The starting design is a 115-residue nanobody set against a bacterial cytoplasmic protein, which may be represented here by a single domain. Every structure and every effect on binding described below is a computational prediction, and none is a measurement.

Target sequence: MEKTVLFAFRGDPLCFVHVLLNALDLKRRGQEGLIVLEGESVKLVGPMSESGHFLNPLYKKAKEAGLIYGACKACATKLDALAPIEKEGIPLVGDMANHPSMGAFIEKGYKIITF

Starting nanobody: EVQLVESGGGLVQTGDSLRLSCAASGSTSGISAMAWFRQAPGKQRELVARVRRSGLTAYADFAKVRFTISRDTAKQTVYLQMSSLRPEDTAVYYCAVNRGYDKYWGQGTQVTVSS

Predicted starting complex, target first:
């Protein structure tokens, strides 16, 4: 089974829609497509969780399917996004100086794609 | 359909250890992740830990040091080893699995930690 992790750094919802679409497409194809929220993308969690946000349907589908692996602990702290992330039950990941390690995924056989 | 049966809960004292078990039965092929959540009275259900088919784990901050999630893929069983229990760990602990786009829940097992 092919395994991919999508690291999202940009806080632009029009960029993030592609992260959500590709994670769901990988799952449709019988592969694993996980999402890691980094950088400014951590700020999207609050807005996306609101029913009126245009990403909300895709976000909910990805979240309910278990595709959101976690969010960068350092980035969420610095950008004041901890509360929405914790409210949504998204794990905070900080195994590399409070940031998510890409190397840890590579060791588990994941391909890395950054957005 | 997937059925989940939790066991191993109970009344213990501060500092004790417990091991929770959750066995999955039914249509268990295609389970992509197994997880533990907990819910204390009057509080929102919160993620404790998740383990994915790849072996990747994720933990809530309160669980990172004291709790360990593991699975036995042959038995389709997930475990939560809880150490150094505190009164604030008192909650109903729920097993959850992701299969396809669906999420399945167990009935829960009560853990009560007395001071």
């Amino acid at each position: 089974m092919e395994k991919t992790v999508l690291f999202a750094f940009r806080g632009d919802p029009l960029c993030f829609v592609h992260v959500l679409l590709n994670a769901l497409d990988l799952k449709r194809r019988g592969q694993e497509g996980l999402i890691v929220l980094e950088g400014e993308s951590v700020k999207l969690v609050g807005p996306m969780s609101e029913s009126g946000h245009f990403l909300n349907p895709l976000y909910k589908k990805a979240k309910e399917a278990g595709l959101i692996y976690g969010a960068c602990k350092a980035c969420a702290t610095k950008l004041d996004a901890l509360a929405p992330i914790e409210k949504e039950g998204i794990p905070l990941v900080g195994d590399m100086a409070n940031h998510p390690s890409m190397g840890a995924f590579i060791e588990k056989g994941y391909k890395i794609i950054t957005f | 359909e997937v059925q989940l049966v939790e066991s191993g809960g109970g009344l213990v004292q501060t500092g004790d250890s417990l091991r929770l078990s959750c066995a999955a039965s039914g249509s268990t092929s295609g389970i992509s992740a197994m997880a533990w959540f907990r819910q204390a009275p009057g509080k929102q259900r919160e993620l404790v830990a998740r383990v994915r088919r790849s072996g990747l784990t994720a933990y809530a901050d309160f669980a990172k040091v004291r709790f360990t999630i593991s699975r036995d893929t042959a038995k389709q069983t997930v475990y939560l080893q809880m150490s150094s229990l505190r009164p604030e760990d008192t909650a109903v602990y729920y097993c959850a699995v992701n299969r396809g786009y669906d999420k399945y829940w167990g009935q829960g097992t009560q853990v009560t930690v007395s001071s």

Residues are numbered sequentially along each chain, without an antibody numbering scheme. In the binder's CDR2, R52 lies against target L34 and hydrogen-bonds to the backbone of target G66. Binder S54 hydrogen-bonds to target Y110, and binder L56 nestles among target Y69, F105 and Y110. The binder's T57 and A58 also meet target Y69.

From the framework, L47 rests on target P91, D61 forms a salt bridge with target K73, and K64 bonds to the backbone of target L92. In CDR3, N98 bonds to the backbone of target E64, the G100 backbone bonds to target K27, and Y101 leans on target K27 and K61. Each variant mutates the best binder so far, called the incumbent, and is compared with it.

With D102K in CDR3, affinity for the target will probably increase greatly. The aspartate has no steady contact, while the lysine brushes target E64, and binder N98 gains contact with target A65. So light a touch hardly explains the gain, though replacing a negative charge with a positive one near a glutamate may help. This variant becomes the incumbent.

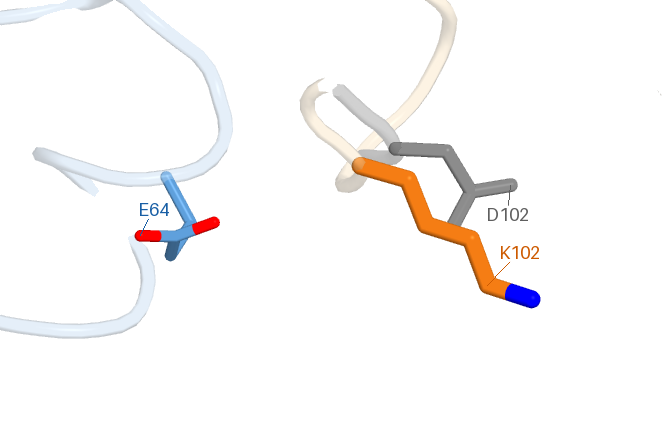
D102K beside target E64, with the old side chain in gray, the new one in orange and the target in blue. In every panel, a dashed line is a polar contact in that particular model; the text counts only contacts that most of the models share.

Applied to this binder, S32I in CDR1 is predicted to be very detrimental to binding. Serine and isoleucine both just graze target K27 and A65, so the contacts do not explain the loss. The position may have little tolerance for a larger, greasy side chain. S32 stays.

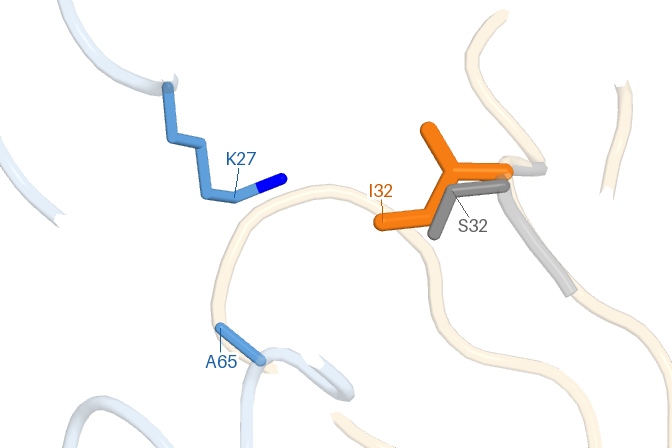
S32I with target K27 and A65.

The thing to know about G55T in CDR2 is that it leaves the predicted interaction about the same. The glycine's faint contact with target K108 disappears, while binder S54 gains a hydrogen bond to target E32. Position 55 seems peripheral, and the incumbent is kept.

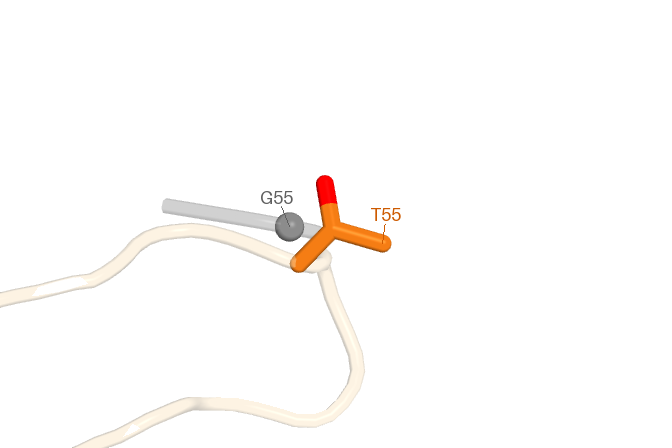
G55T, with no target residue close enough to be drawn.

After S32L in CDR1 and L56G in CDR2, the modelled interface is much less stable. The pair cannot be placed on the target with confidence. Glycine removes the side chain that lay against target Y69, F105, K108 and Y110, a plausible cost, but leucine also adds bulk near target K27 and A65. The effects cannot be separated, and both mutations are dropped.

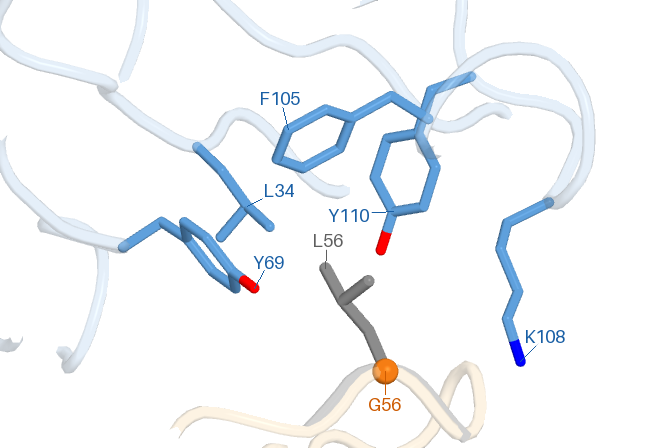
L56G, laid onto the earlier design's pose, with target L34, Y69, F105, K108 and Y110.

For the variant with N98H and G100D, both in CDR3, the computed result is a gain in binding over the incumbent. Histidine keeps the asparagine's hydrogen bond to the target E64 backbone and its contact with A65, then also lies against target G66 and bonds to its backbone. D100 retains the backbone bond to target K27, and binder S54 gains a bond to target E32. The histidine's extra reach is an appealing explanation, but neither mutation is tested alone. Both are carried forward.

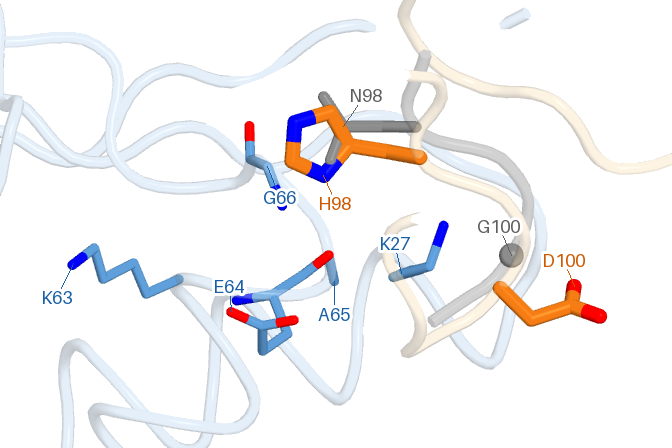
N98H and G100D with target K27, K63, E64, A65 and G66.

In the Y101D variant, the predicted bond with the target is far weaker than in the incumbent. This CDR3 tyrosine rests on target L24, K27 and K61, whereas aspartate only skims target K27, K61, E64 and A65. Binder S54 also loses its bond to target E32. Lysines have long hydrocarbon stems, and covering them with a ring appears to be worth more than offering an opposite charge. Y101 stays.

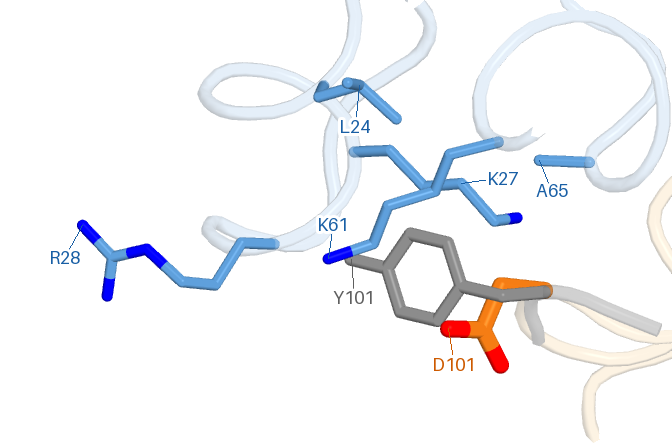
Y101D with target L24, K27, R28, K61 and A65.

With Y101R, affinity will probably fall sharply. No reliable pose emerges to replace the tyrosine's contacts with target L24, K27 and K61. Arginine has length, but it lacks the aromatic ring and would bring a positive charge to an already positive patch. The incumbent stands.

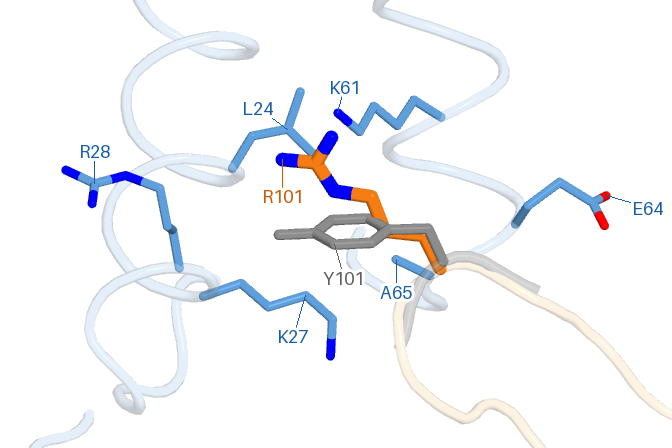
Y101R, laid onto the earlier design's pose, with target L24, K27, R28, K61, E64 and A65.

K103R in CDR3 is predicted to be roughly neutral for binding. The lysine lies against target E64, and arginine keeps that contact while adding a salt bridge and a backbone hydrogen bond. However, it also approaches the like charge of target K63, and binder L56 loses contact with target F105. These changes may cancel, and K103 is kept.

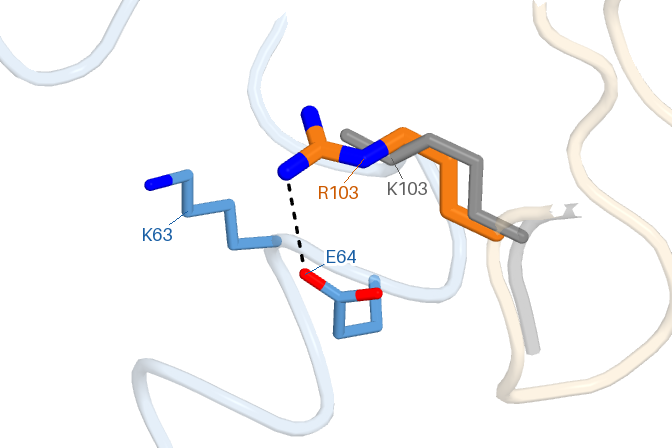
K103R with target K63 and E64.

Combining S54G in CDR2 with D100L in CDR3 greatly weakens the predicted interaction. The variant has no dependable placement. Glycine lacks the hydroxyl available for bonding to target E32 and Y110, while leucine removes a negative charge near target K27, where the incumbent bonds through its backbone. Either could be responsible, and neither is retained.

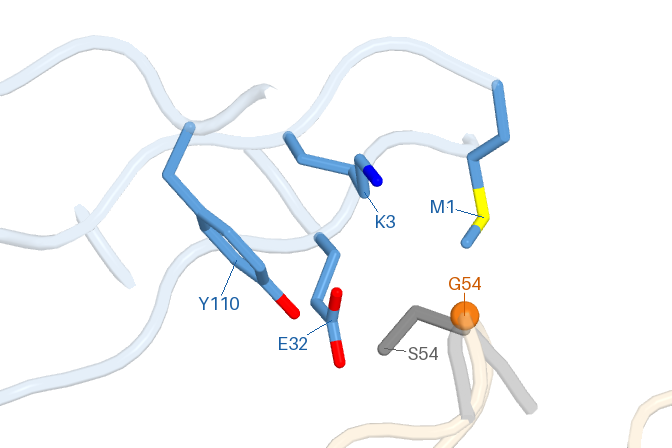
S54G, laid onto the earlier design's pose, with target M1, K3, E32 and Y110.

The modelled interface after R52Y in CDR2 is more stable. Tyrosine preserves the arginine's contacts with target L34 and Y69 and its hydrogen bond to the G66 backbone, and it also reaches target E32. Nearby, binder S54 gains contact with target K3 and a backbone bond to target E32. A ring with a hydroxyl probably suits this partly nonpolar surface better than a flexible, charged chain. This variant is the new incumbent.

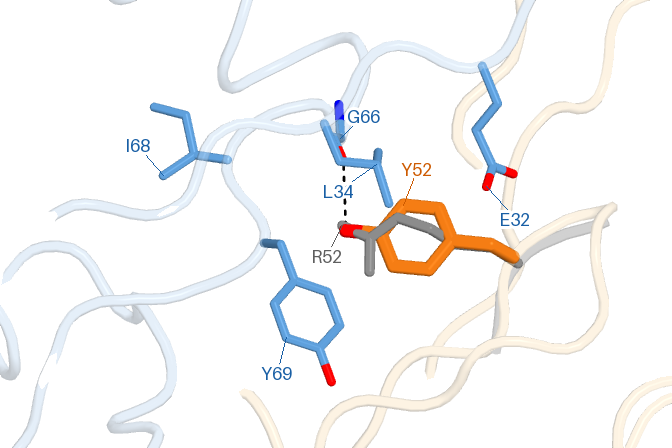
R52Y with target E32, L34, G66, I68 and Y69.

When binding is computed for H98S in CDR3, the result is a loss relative to the incumbent. Serine still bonds to the target E64 backbone and touches A65, but gives up both the contact and the hydrogen bond with target G66. A salt bridge that the incumbent makes between binder K103 and target E64 also goes. Reaching G66 appears to matter, and H98 stays.

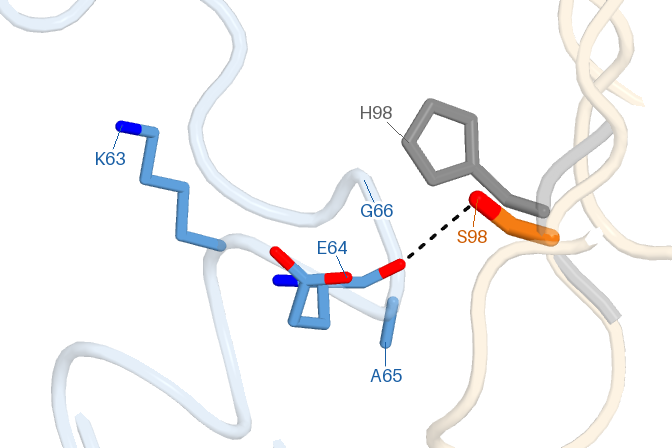
H98S with target K63, E64, A65 and G66.

In the H98K variant, predicted binding is far weaker than in the incumbent. The pose becomes too uncertain to read. Lysine can donate hydrogen bonds, but its flexible, charged chain is probably a poor substitute for a compact ring against target E64, A65 and G66. The mutation is discarded.

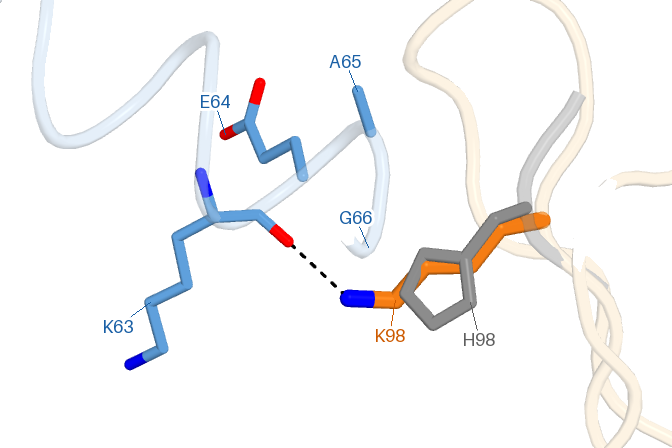
H98K with target K63, E64, A65 and G66.

With Y52K, affinity is expected to drop steeply. The model finds no convincing placement. Lysine presumably cannot cover target E32, L34 and Y69 while bonding to the G66 backbone. Arginine does hold a pose here, so positive charge alone is an unlikely cause, and the flat end shared by arginine and tyrosine may matter. Y52 is kept.

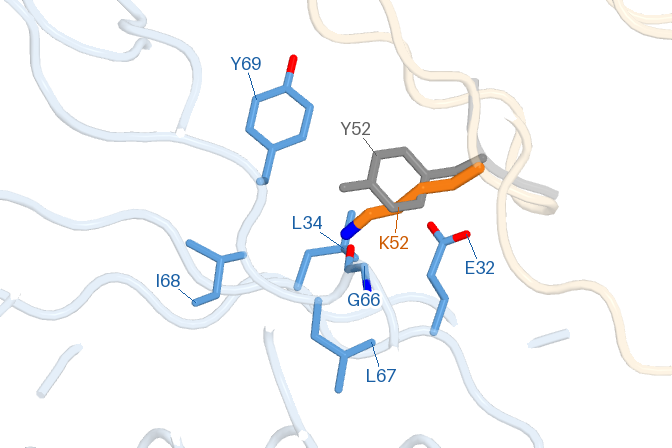
Y52K, laid onto the earlier design's pose, with target E32, L34, G66, L67, I68 and Y69.

Applied to the incumbent, S54R in CDR2 is predicted to be detrimental to binding. Serine touches target K3 and hydrogen-bonds to target E32 and Y110. Arginine lies along target M1, K3 and E32 but makes none of those bonds, and binder Y52 loses contact with target E32. A small polar side chain seems to fit better, so S54 stays.

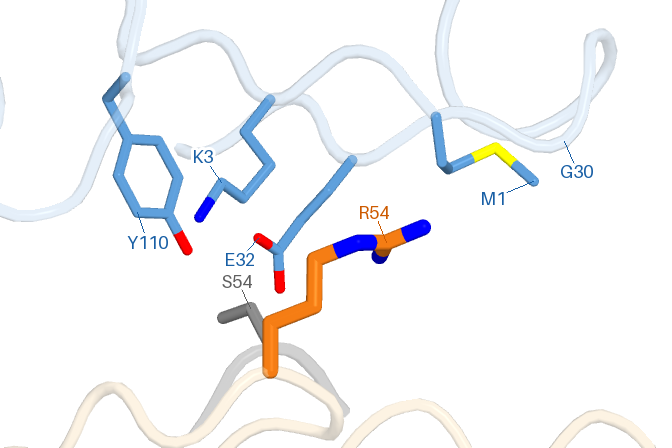
S54R with target M1, K3, G30, E32 and Y110.

Making L56W in CDR2 together with Y101N in CDR3 severely weakens the modelled interaction. No trustworthy pose is found. Tryptophan may crowd the leucine's site among target Y69, F105, K108 and Y110, and asparagine gives up the ring on target L24, K27 and K61. Their separate costs are unknown, and both are dropped.

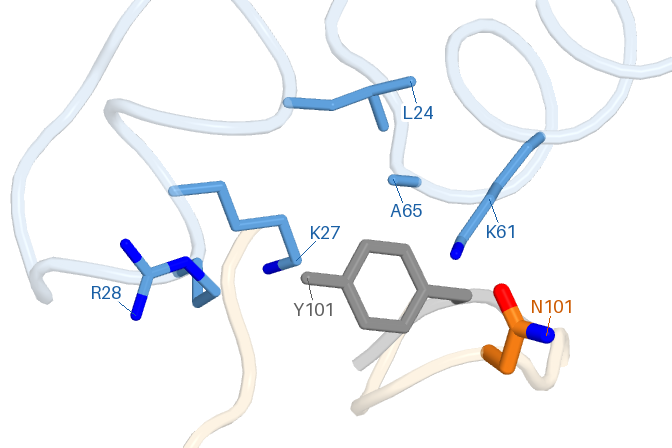
Y101N, laid onto the earlier design's pose, with target L24, K27, R28, K61 and A65.

After Y101L, the interface is predicted to be much less stable. Leucine keeps contact with target K27 but lets go of target L24 and K61. Binder S32 gains a hydrogen bond to target K27, while binder S54 loses its backbone bond to target E32. Hydrophobicity alone seems insufficient without the tyrosine's breadth and reach, and the incumbent stands.

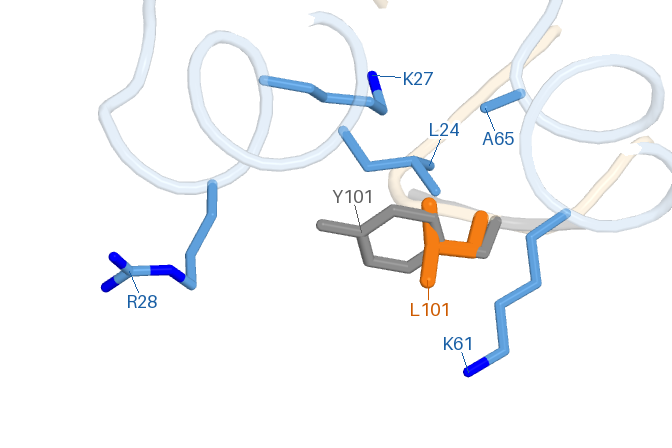
Y101L with target L24, K27, R28, K61 and A65.

For L56R in CDR2, the computed result is a large loss of binding relative to the incumbent. The variant cannot be positioned reliably. A charged side chain probably fits poorly where leucine meets the rings of target Y69, F105 and Y110, especially with target K108 alongside. L56 is kept.

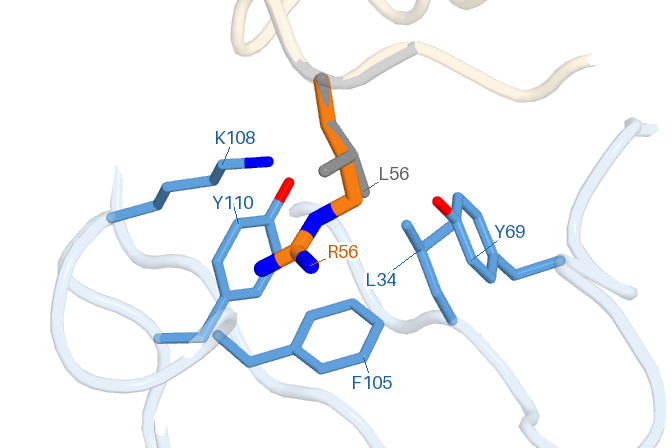
L56R, laid onto the earlier design's pose, with target L34, Y69, F105, K108 and Y110.

The best design overall carries R52Y, N98H, G100D and D102K. Its interface is modelled with confidence, and it is predicted to bind far better than the starting nanobody.

Final nanobody: EVQLVESGGGLVQTGDSLRLSCAASGSTSGISAMAWFRQAPGKQRELVARVYRSGLTAYADFAKVRFTISRDTAKQTVYLQMSSLRPEDTAVYYCAVHRDYKKYWGQGTQVTVSS

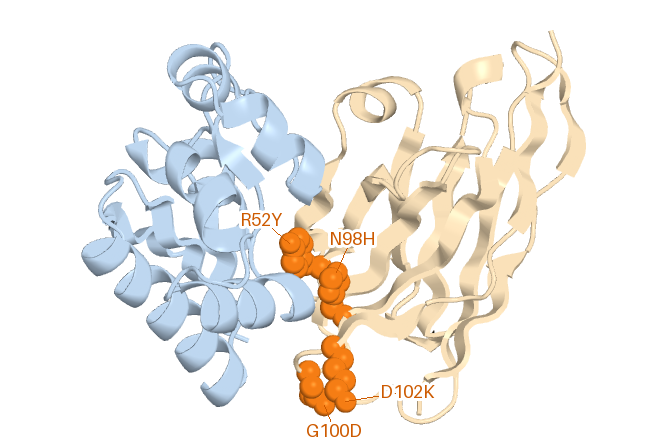
The final complex, with the target in pale blue, the binder in pale orange and the side chains that differ from the start as orange spheres.

For this target, the predictions favor an interface carried by CDR2 and CDR3, supported by framework contacts with target K73, P91 and L92 that these variants leave untested. In CDR2, they favor tyrosine at 52 to cover target L34 and Y69 and bond to the G66 backbone, a small hydroxyl at 54 for target E32 and Y110, and leucine at 56 against the target's aromatic cluster.

In CDR3, they favor histidine at 98 along the target backbone from E64 to G66, tyrosine at 101 across target L24, K27 and K61, and lysine over aspartate at 102. Lysine and arginine serve about equally at 103, beside target E64, while the separate value of binder D100 is unresolved.

The predictions disfavor isoleucine at binder position 32, lysine at 52 or 98, serine at 98, arginine at 54 or 56, and every tested replacement of Y101. At the close contacts, matching the target's shape and preserving hydrogen bonds appear to count for more than placing an opposite charge nearby.